The target was a GntR family transcriptional regulator from Eubacteriales, possibly just one domain of the protein.

Target sequence: MEFHHSRPIYEQIVEEFKKKLIRKDVEPGEKIPSQRELAQEIKVNPNTVQRAYREMENEGITQTLRGKGTFIVEDRRMIRRFKKEMGQKTLNRFLEEIEALGYKKEEIPSLVQDYIQDQEDRKDSGTE

Starting minibinder: SNGVTYSSEGDLAELLALMERQTDELIREKGDRLTEAEAQHLGNELWQLAQRVPDPKLRAIAEAFVDAMSARLERAYEAAKAKRAQ

Predicted structure:
Amino acid sequence: MEFHHSRPIYEQIVEEFKKKLIRKDVEPGEKIPSQRELAQEIKVNPNTVQRAYREMENEGITQTLRGKGTFIVEDRRMIRRFKKEMGQKTLNRFLEEIEALGYKKEEIPSLVQDYIQDQEDRKDSGTE
Amino acid sequence: SNGVTYSSEGDLAELLALMERQTDELIREKGDRLTEAEAQHLGNELWQLAQRVPDPKLRAIAEAFVDAMSARLERAYEAAKAKRAQ
């Protein structure tokens, strides 16, 4: 797992779990690795993994059952919230960057449509 | 190819000194501008250096030292954050 240098590592670990939930790579009610297992798997300081697990519990994403491990909370509503929040954050960043290049808001829908069409055309022609 | 490994007690002492210098340098250079991201990234780099100690007993010592440096980095970050909030 690679980390962006400008952001805390524990925050990026939490975001990766949220992405896994959105993608259904992990499901509500599922047991997740112990802090030690995860630290070994992603080669991160165990103290940082502990911070990430504490944050997920504080946000209501996980719960720890004594003697049984840490589990994703059985609540699909949090997944819809994560998808909406992370999607809006991505769109805001996109809009800021595109407008900084001089595009007007009116131009953005066509810009996106043209790009998507171009990608579909490349797939049909078999480009690699 | 192999990177630097720390196999002896002398090598360990050099590693701990390096970890302390890097910690001191980051805290000094950033002062009140030290961010949580910078502190965590150095702490993780120090942790990875400790993993280059092949002997488990010596590696445990290096890991304990990383814990101490991580605590220093956290205190420095929290102090910097508090001062920026003033």

Structures and outcomes alike were computed rather than measured, so every statement about binding is a prediction.

The first mutant, W47H, replaced a tryptophan in the binder's second helix that lay against the target's V44, N45 and P46, where a loop runs into a helix. With this substitution, recognition of the target was predicted to deteriorate. Histidine still touched N45 and P46 but not V44, and the binder's D67 lost its hydrogen bond to the target's N47. The smaller, more polar ring probably covered this patch less well. The starting design remained the template, the best design so far.

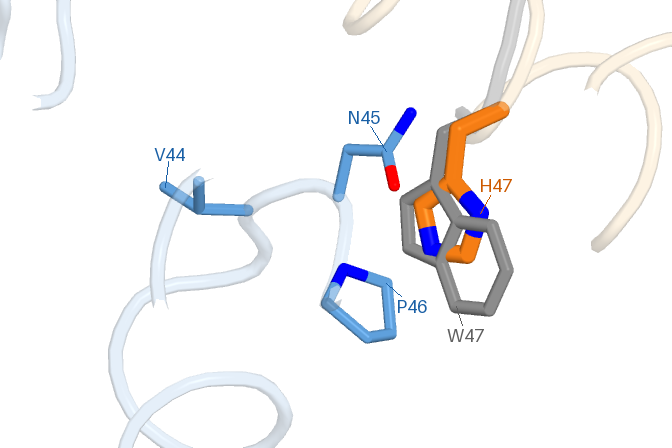
W47H beside target V44, N45 and P46, with the old side chain in gray, the new one in orange and target residues in blue. The close-ups each come from a single predicted structure, whose polar contacts are dashed; the text counts only contacts that most of the models share.

E36Q/A37G/D67S spanned two binder helices. In the second, E36 rested on the target's P8 and Y10 and formed a salt bridge with R51, while A37 sat against R7 and P8. In the third, D67 hydrogen-bonded to N47. For this mutant, the predicted strength of binding shrank sharply. The complex could not be modelled reliably, leaving no contacts to interpret and no way to apportion blame.

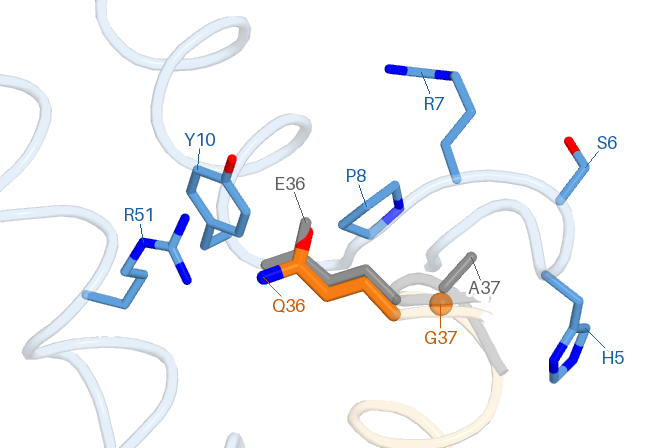
E36Q and A37G near target R7, P8, Y10 and R51.

A37V enlarged the alanine facing R7 and P8 in the target's N-terminal loop. Taken alone, it was expected to bind less tightly than the template. Valine also reached S6, and the binder's S70 gained a hydrogen bond to N45, but binder H41 lost its bond to the backbone of target H4. The branched side chain may have nudged the loop out of place.

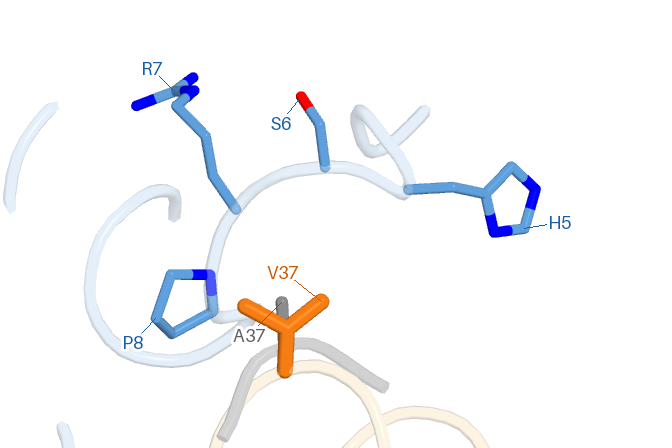
A37V against target H5, S6, R7 and P8.

E36Q/D67N/S70Q put amides in place of the glutamate paired with target R51, the aspartate bonded to N47, and a third-helix serine that grazed N45. With all three made, predicted recognition deteriorated. The binder's N67 kept the bond to N47, its Q70 bonded to N45 and N47, and its Q40 picked up packing on Y10. Q36, however, touched only P8. Losing the link to R51 was a plausible cause, though this mutant did not isolate it.

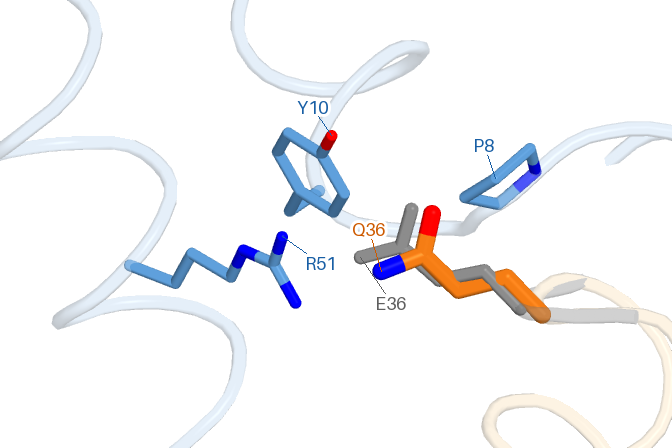
E36Q near target P8, Y10 and R51.

E36Y exchanged the same glutamate, with its salt bridge and its contacts to target P8 and Y10, for an aromatic residue. The predicted strength of binding persisted at about the same level. Tyrosine lay against P8, Y10 and R51 and hydrogen-bonded to the arginine, which suggested that packing plus a neutral bond could stand in for the charge pair. With no clear gain, the template kept E36.

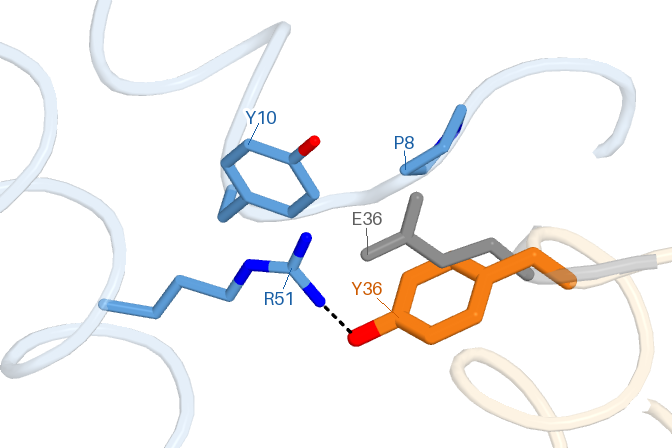
E36Y among target P8, Y10 and R51.

N44Q lengthened a second-helix asparagine that touched the target's I9 and hydrogen-bonded to the backbone of N45. On its own, this mutant was predicted to bind more tightly than the template. Glutamine preserved both contacts and also bonded to the backbone of K43, while the binder's Q48 gave up its own bond there. One extra methylene apparently let a single amide bridge the target's loop. N44Q entered the template.

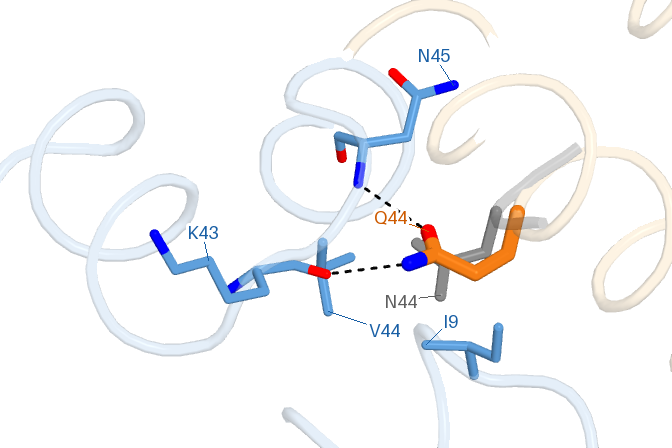
N44Q with target I9, K43, V44 and N45.

E36A/Q48A/E74D shortened three binder side chains. E36 touched the target's P8 and paired with R51, whereas Q48 now only brushed K43, and E74, in the third helix, only brushed R51. Once these were made, predicted recognition deteriorated badly. A36 scarcely reached P8, and neither A48 nor D74 held a lasting contact. Position 36 had the most to lose and was the likeliest culprit, but the others could have contributed.

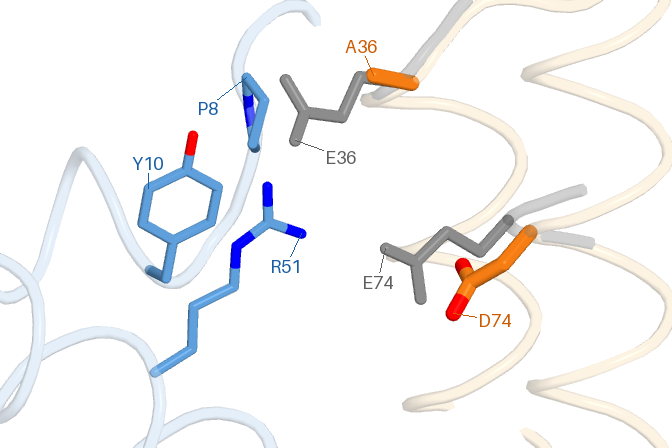
E36A and E74D near target P8, Y10 and R51.

S70D placed a carboxylate in the third helix, where the template's serine had no consistent contact with the target. For this mutant, the predicted strength of binding grew. Aspartate hydrogen-bonded to both N45 and N47, and the backbone of binder G43 gained a bond to N45. Asparagine amides are good donors to a carboxylate, so the substitution probably turned an idle position into an anchor. It joined N44Q in the template.

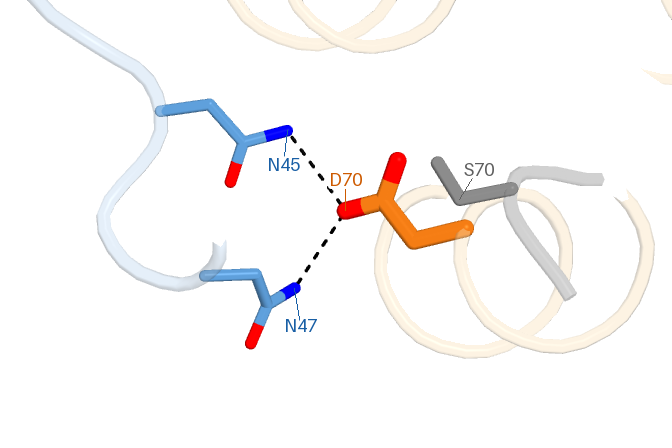
S70D beside target N45 and N47.

Q40Y/H41F/R52N reworked the second helix. Q40 lay on the target's P8, I9 and Y10 and bonded to the backbone of the latter two. H41 touched H5 and I9 and hydrogen-bonded to H5 and the backbone of H4 and R7. R52 had no regular partner. Taken together, the substitutions were expected to bind the target more tightly than the template.

Y40 settled against Y10 and T48 and hydrogen-bonded to R51, F41 nestled among F3, H4, H5 and I9, and N52 stayed out of the interface. The binder's E36 also gained a bond to Y10, though it now sat near the like-charged E11. Aromatic packing seemed to outweigh the lost polar bonds, but no single substitution could claim the credit. All three were carried forward.

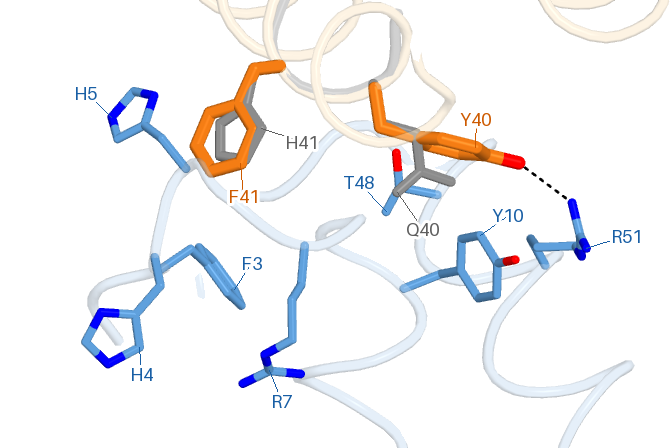
Q40Y and H41F among target F3, H4, H5, Y10, T48 and R51.

A37K/Q48K/D67V altered the alanine against target R7 and P8, the glutamine skimming K43 and the aspartate bonded to N47. With these in place, predicted recognition deteriorated severely. No trustworthy binding arrangement emerged. Lysines near the target's R7 and K43 might have been repelled, or crowded at position 37, but that remained conjecture.

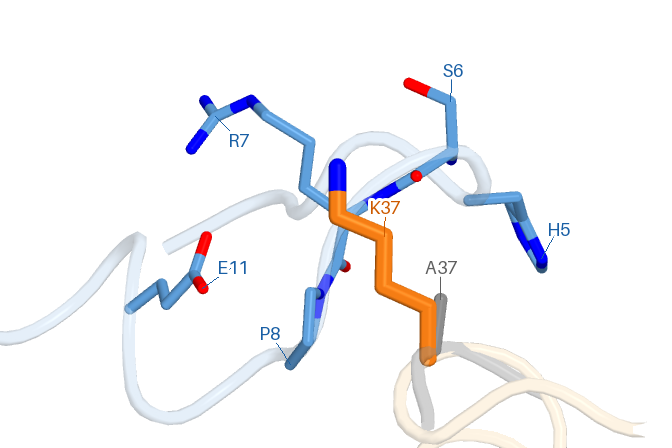
A37K near target S6, R7, P8 and E11, with the mutant laid onto the template's pose.

E36R reversed the charge of a residue that touched the target's P8, bonded to Y10, paired with R51 and lay close to E11. For this mutant, the computed strength of binding shrank. Arginine still rested on P8 and Y10, but the hydrogen bond and salt bridge were gone, and its positive charge sat near R51. Partnering R51 evidently mattered more than escaping E11.

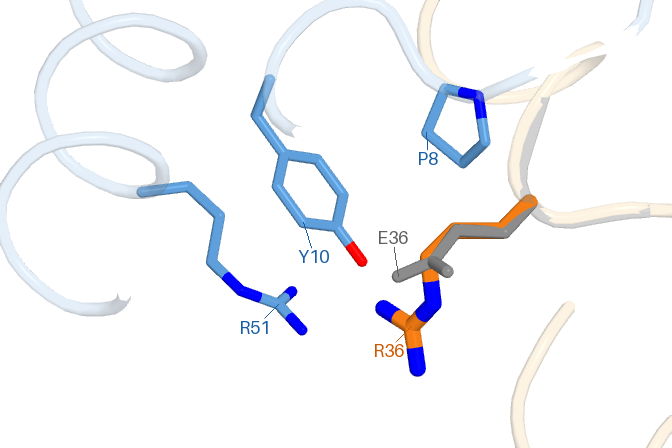
E36R near target P8, Y10 and R51.

A37G removed the methyl group that met the target's R7 and P8. By itself, it was predicted to bind less tightly than the template. Glycine hardly reached either residue, and the binder's Q44 lost its packing on target V44. The methyl probably filled a small space, and glycine's flexibility may also have loosened the helix.

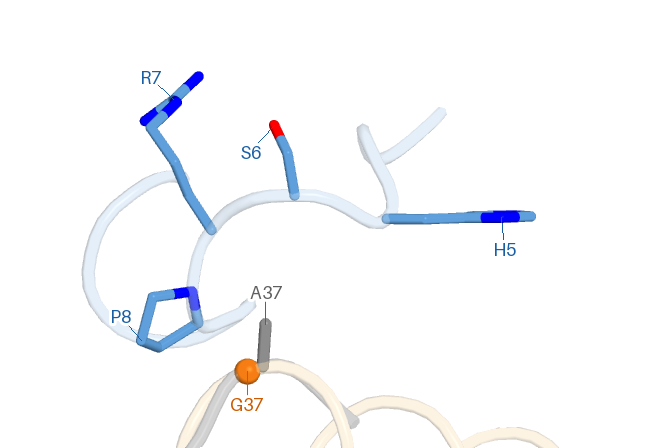
A37G facing target H5, S6, R7 and P8.

A37I put a larger hydrophobic side chain at that same spot against R7 and P8. When it was made, predicted recognition deteriorated. Like valine, isoleucine extended to the target's S6 without benefit, so the contact list alone did not explain the loss. With glycine and both branched residues faring worse, the space appeared to be sized for alanine.

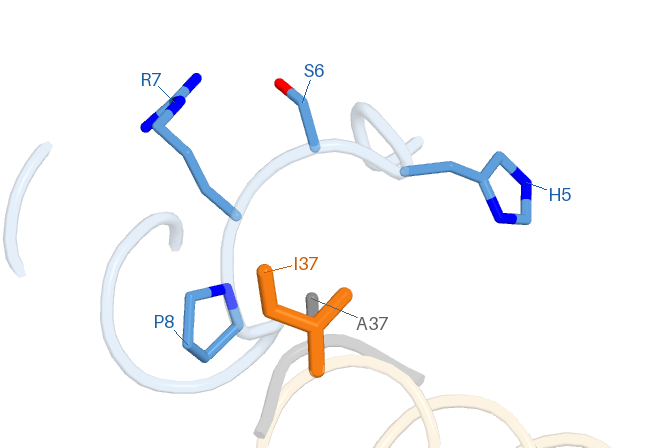
A37I against target H5, S6, R7 and P8.

Y40L swapped the ring that lay on target Y10 and T48 and bonded to R51 for an aliphatic side chain. Here the predicted strength of binding shrank dramatically. Leucine touched P8 and Y10 but reached neither T48 nor R51, and the neighbouring binder residue F41 came away from F3, H4 and I9. The ring at 40 thus seemed to support its neighbour's packing as well as its own.

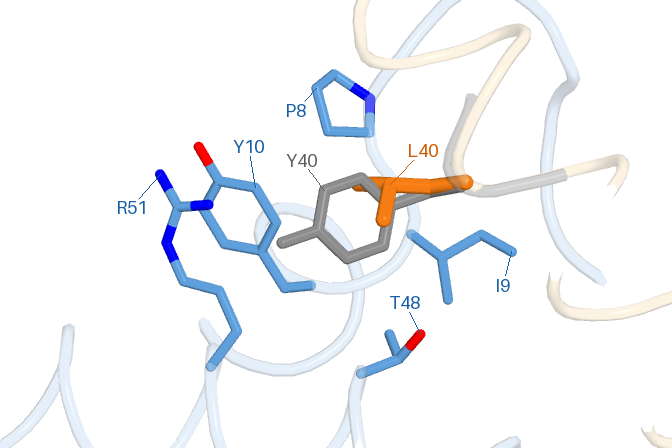
Y40L among target P8, Y10, T48 and R51.

Y40F/D67F/Y77L removed the hydroxyl bonded to target R51, the carboxylate bonded to N47, and a third-helix tyrosine at the fringe of R51. As a set, they were expected to bind about as tightly as the template. F40 lay against Y10, T48 and R51, F67 rested on P46 and N47, and L77 made no lasting contact. The binder's W47 slipped off K43 and V44. Retaining a ring at 40 may have been enough, although new packing at 67 could have masked a loss. The template was unchanged.

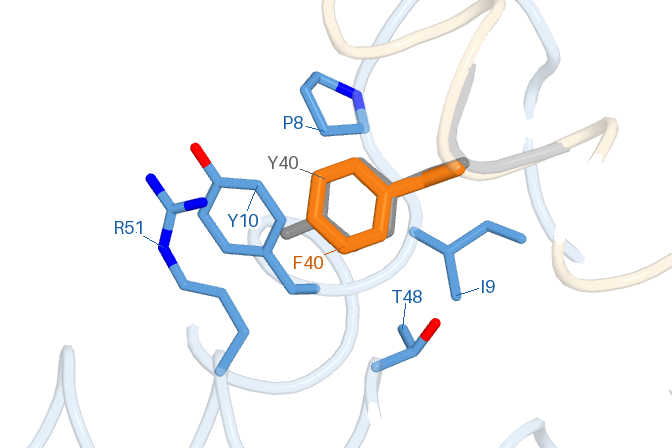
Y40F among target Y10, T48 and R51.

D67E lengthened the aspartate that hydrogen-bonded to the target's N47. With this substitution, recognition was predicted to continue essentially unaltered. Glutamate only just reached N47, implying that the bond added little, perhaps because the binder's D70 already engaged the same asparagine. The template kept D67.

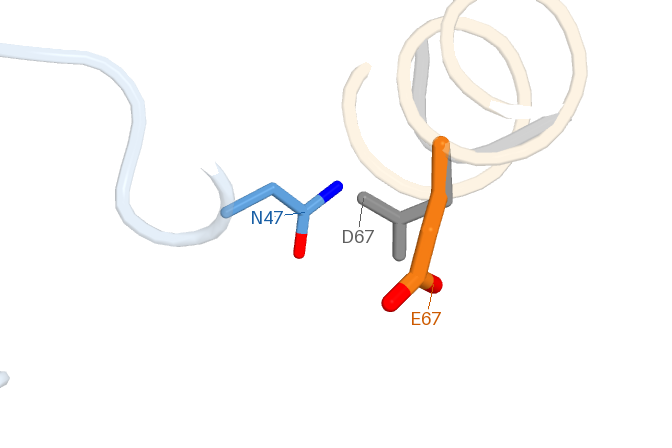
D67E beside target N47.

Y40F/D67K/D70S changed the tyrosine bonded to target R51, the aspartate bonded to N47, and the aspartate holding both N45 and N47. For this mutant, the modelled strength of binding shrank. F40 stayed on Y10 and T48 but not R51, K67 merely grazed N47, and S70 bonded to N45 while only resting against N47. Binder W47 again left K43 and V44. Undoing the favorable S70D likely contributed, though the other substitutions may have too.

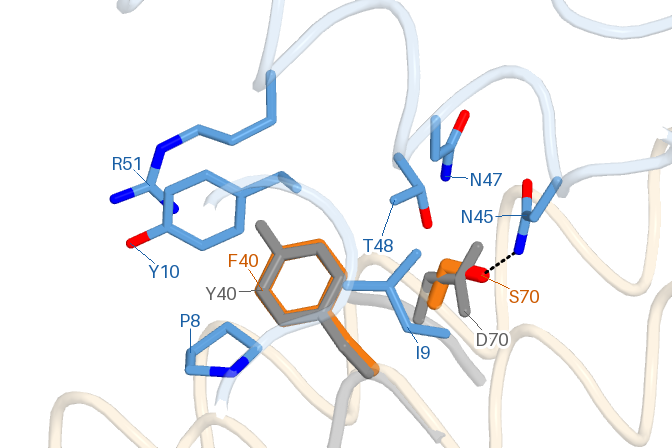
Y40F and D70S with target Y10, N45, N47, T48 and R51.

Y40V/F41I/Q48E replaced the ring on target Y10, T48 and R51, the ring on F3, H4, H5 and I9, and the glutamine at the edge of K43. In combination, they were predicted to bind far less tightly than the template. V40 touched only I9, I41 retained just H5 and I9, and E48 found no stable partner. Echoing Y40L, the result suggested that compact branched side chains could not span the surface the rings had covered.

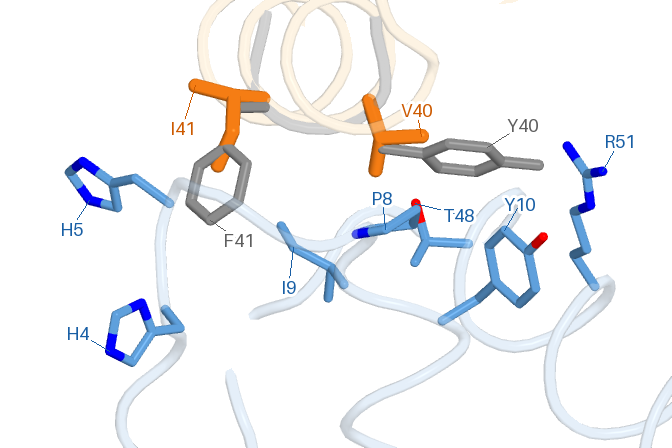
Y40V and F41I near target H4, H5, I9, Y10, T48 and R51.

E36Q/W47F/D67E changed the glutamate paired with target R51, the tryptophan lying across K43 to P46, and the aspartate bonded to N47. With these made, predicted recognition deteriorated. Q36 kept its contacts with P8 and Y10 but lost R51, F47 no longer reached K43, and E67 drifted out of contact. Because D67E alone had been neutral, suspicion fell on the other two, which this mutant could not separate.

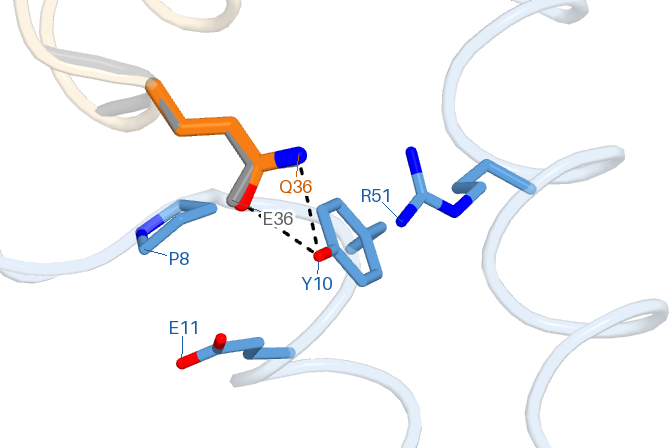
E36Q near target P8, Y10, E11 and R51.

The best design overall carried Q40Y/H41F/N44Q/R52N/S70D. It was predicted to bind far better than the starting design, with a confidently modelled interface.

Final minibinder: SNGVTYSSEGDLAELLALMERQTDELIREKGDRLTEAEAYFLGQELWQLAQNVPDPKLRAIAEAFVDAMDARLERAYEAAKAKRAQ

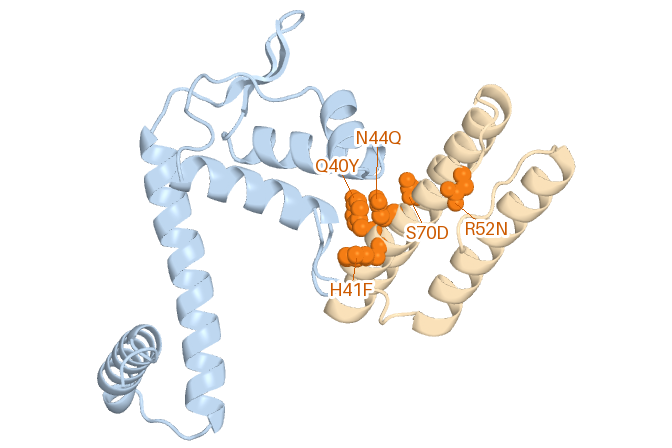
The final complex, with the target in pale blue, the binder in pale orange and side chains that differ from the start as orange spheres.

For this target, the predictions favored a binder whose second helix carried most of the interface with large rings. Position 40 called for an aromatic residue over the target's Y10 and T48, with tyrosine also bonding to R51. Phenylalanine at 41 fitted among F3, H4, H5 and I9, although it was never tested alone. Tryptophan was preferred at 47, across K43 to P46. Between the rings, glutamine at 44 reached the backbone of target K43 and N45. Position 36 did best with a side chain that engaged R51, whether glutamate or tyrosine, and position 37 with alanine against R7 and P8. On the third helix, aspartate at 70 secured N45 and N47, while 67 appeared more forgiving.

The predictions argued against aliphatic residues at 40, a smaller ring at 47, a positive charge at 36 facing R51, and either glycine or bulky branched residues at 37.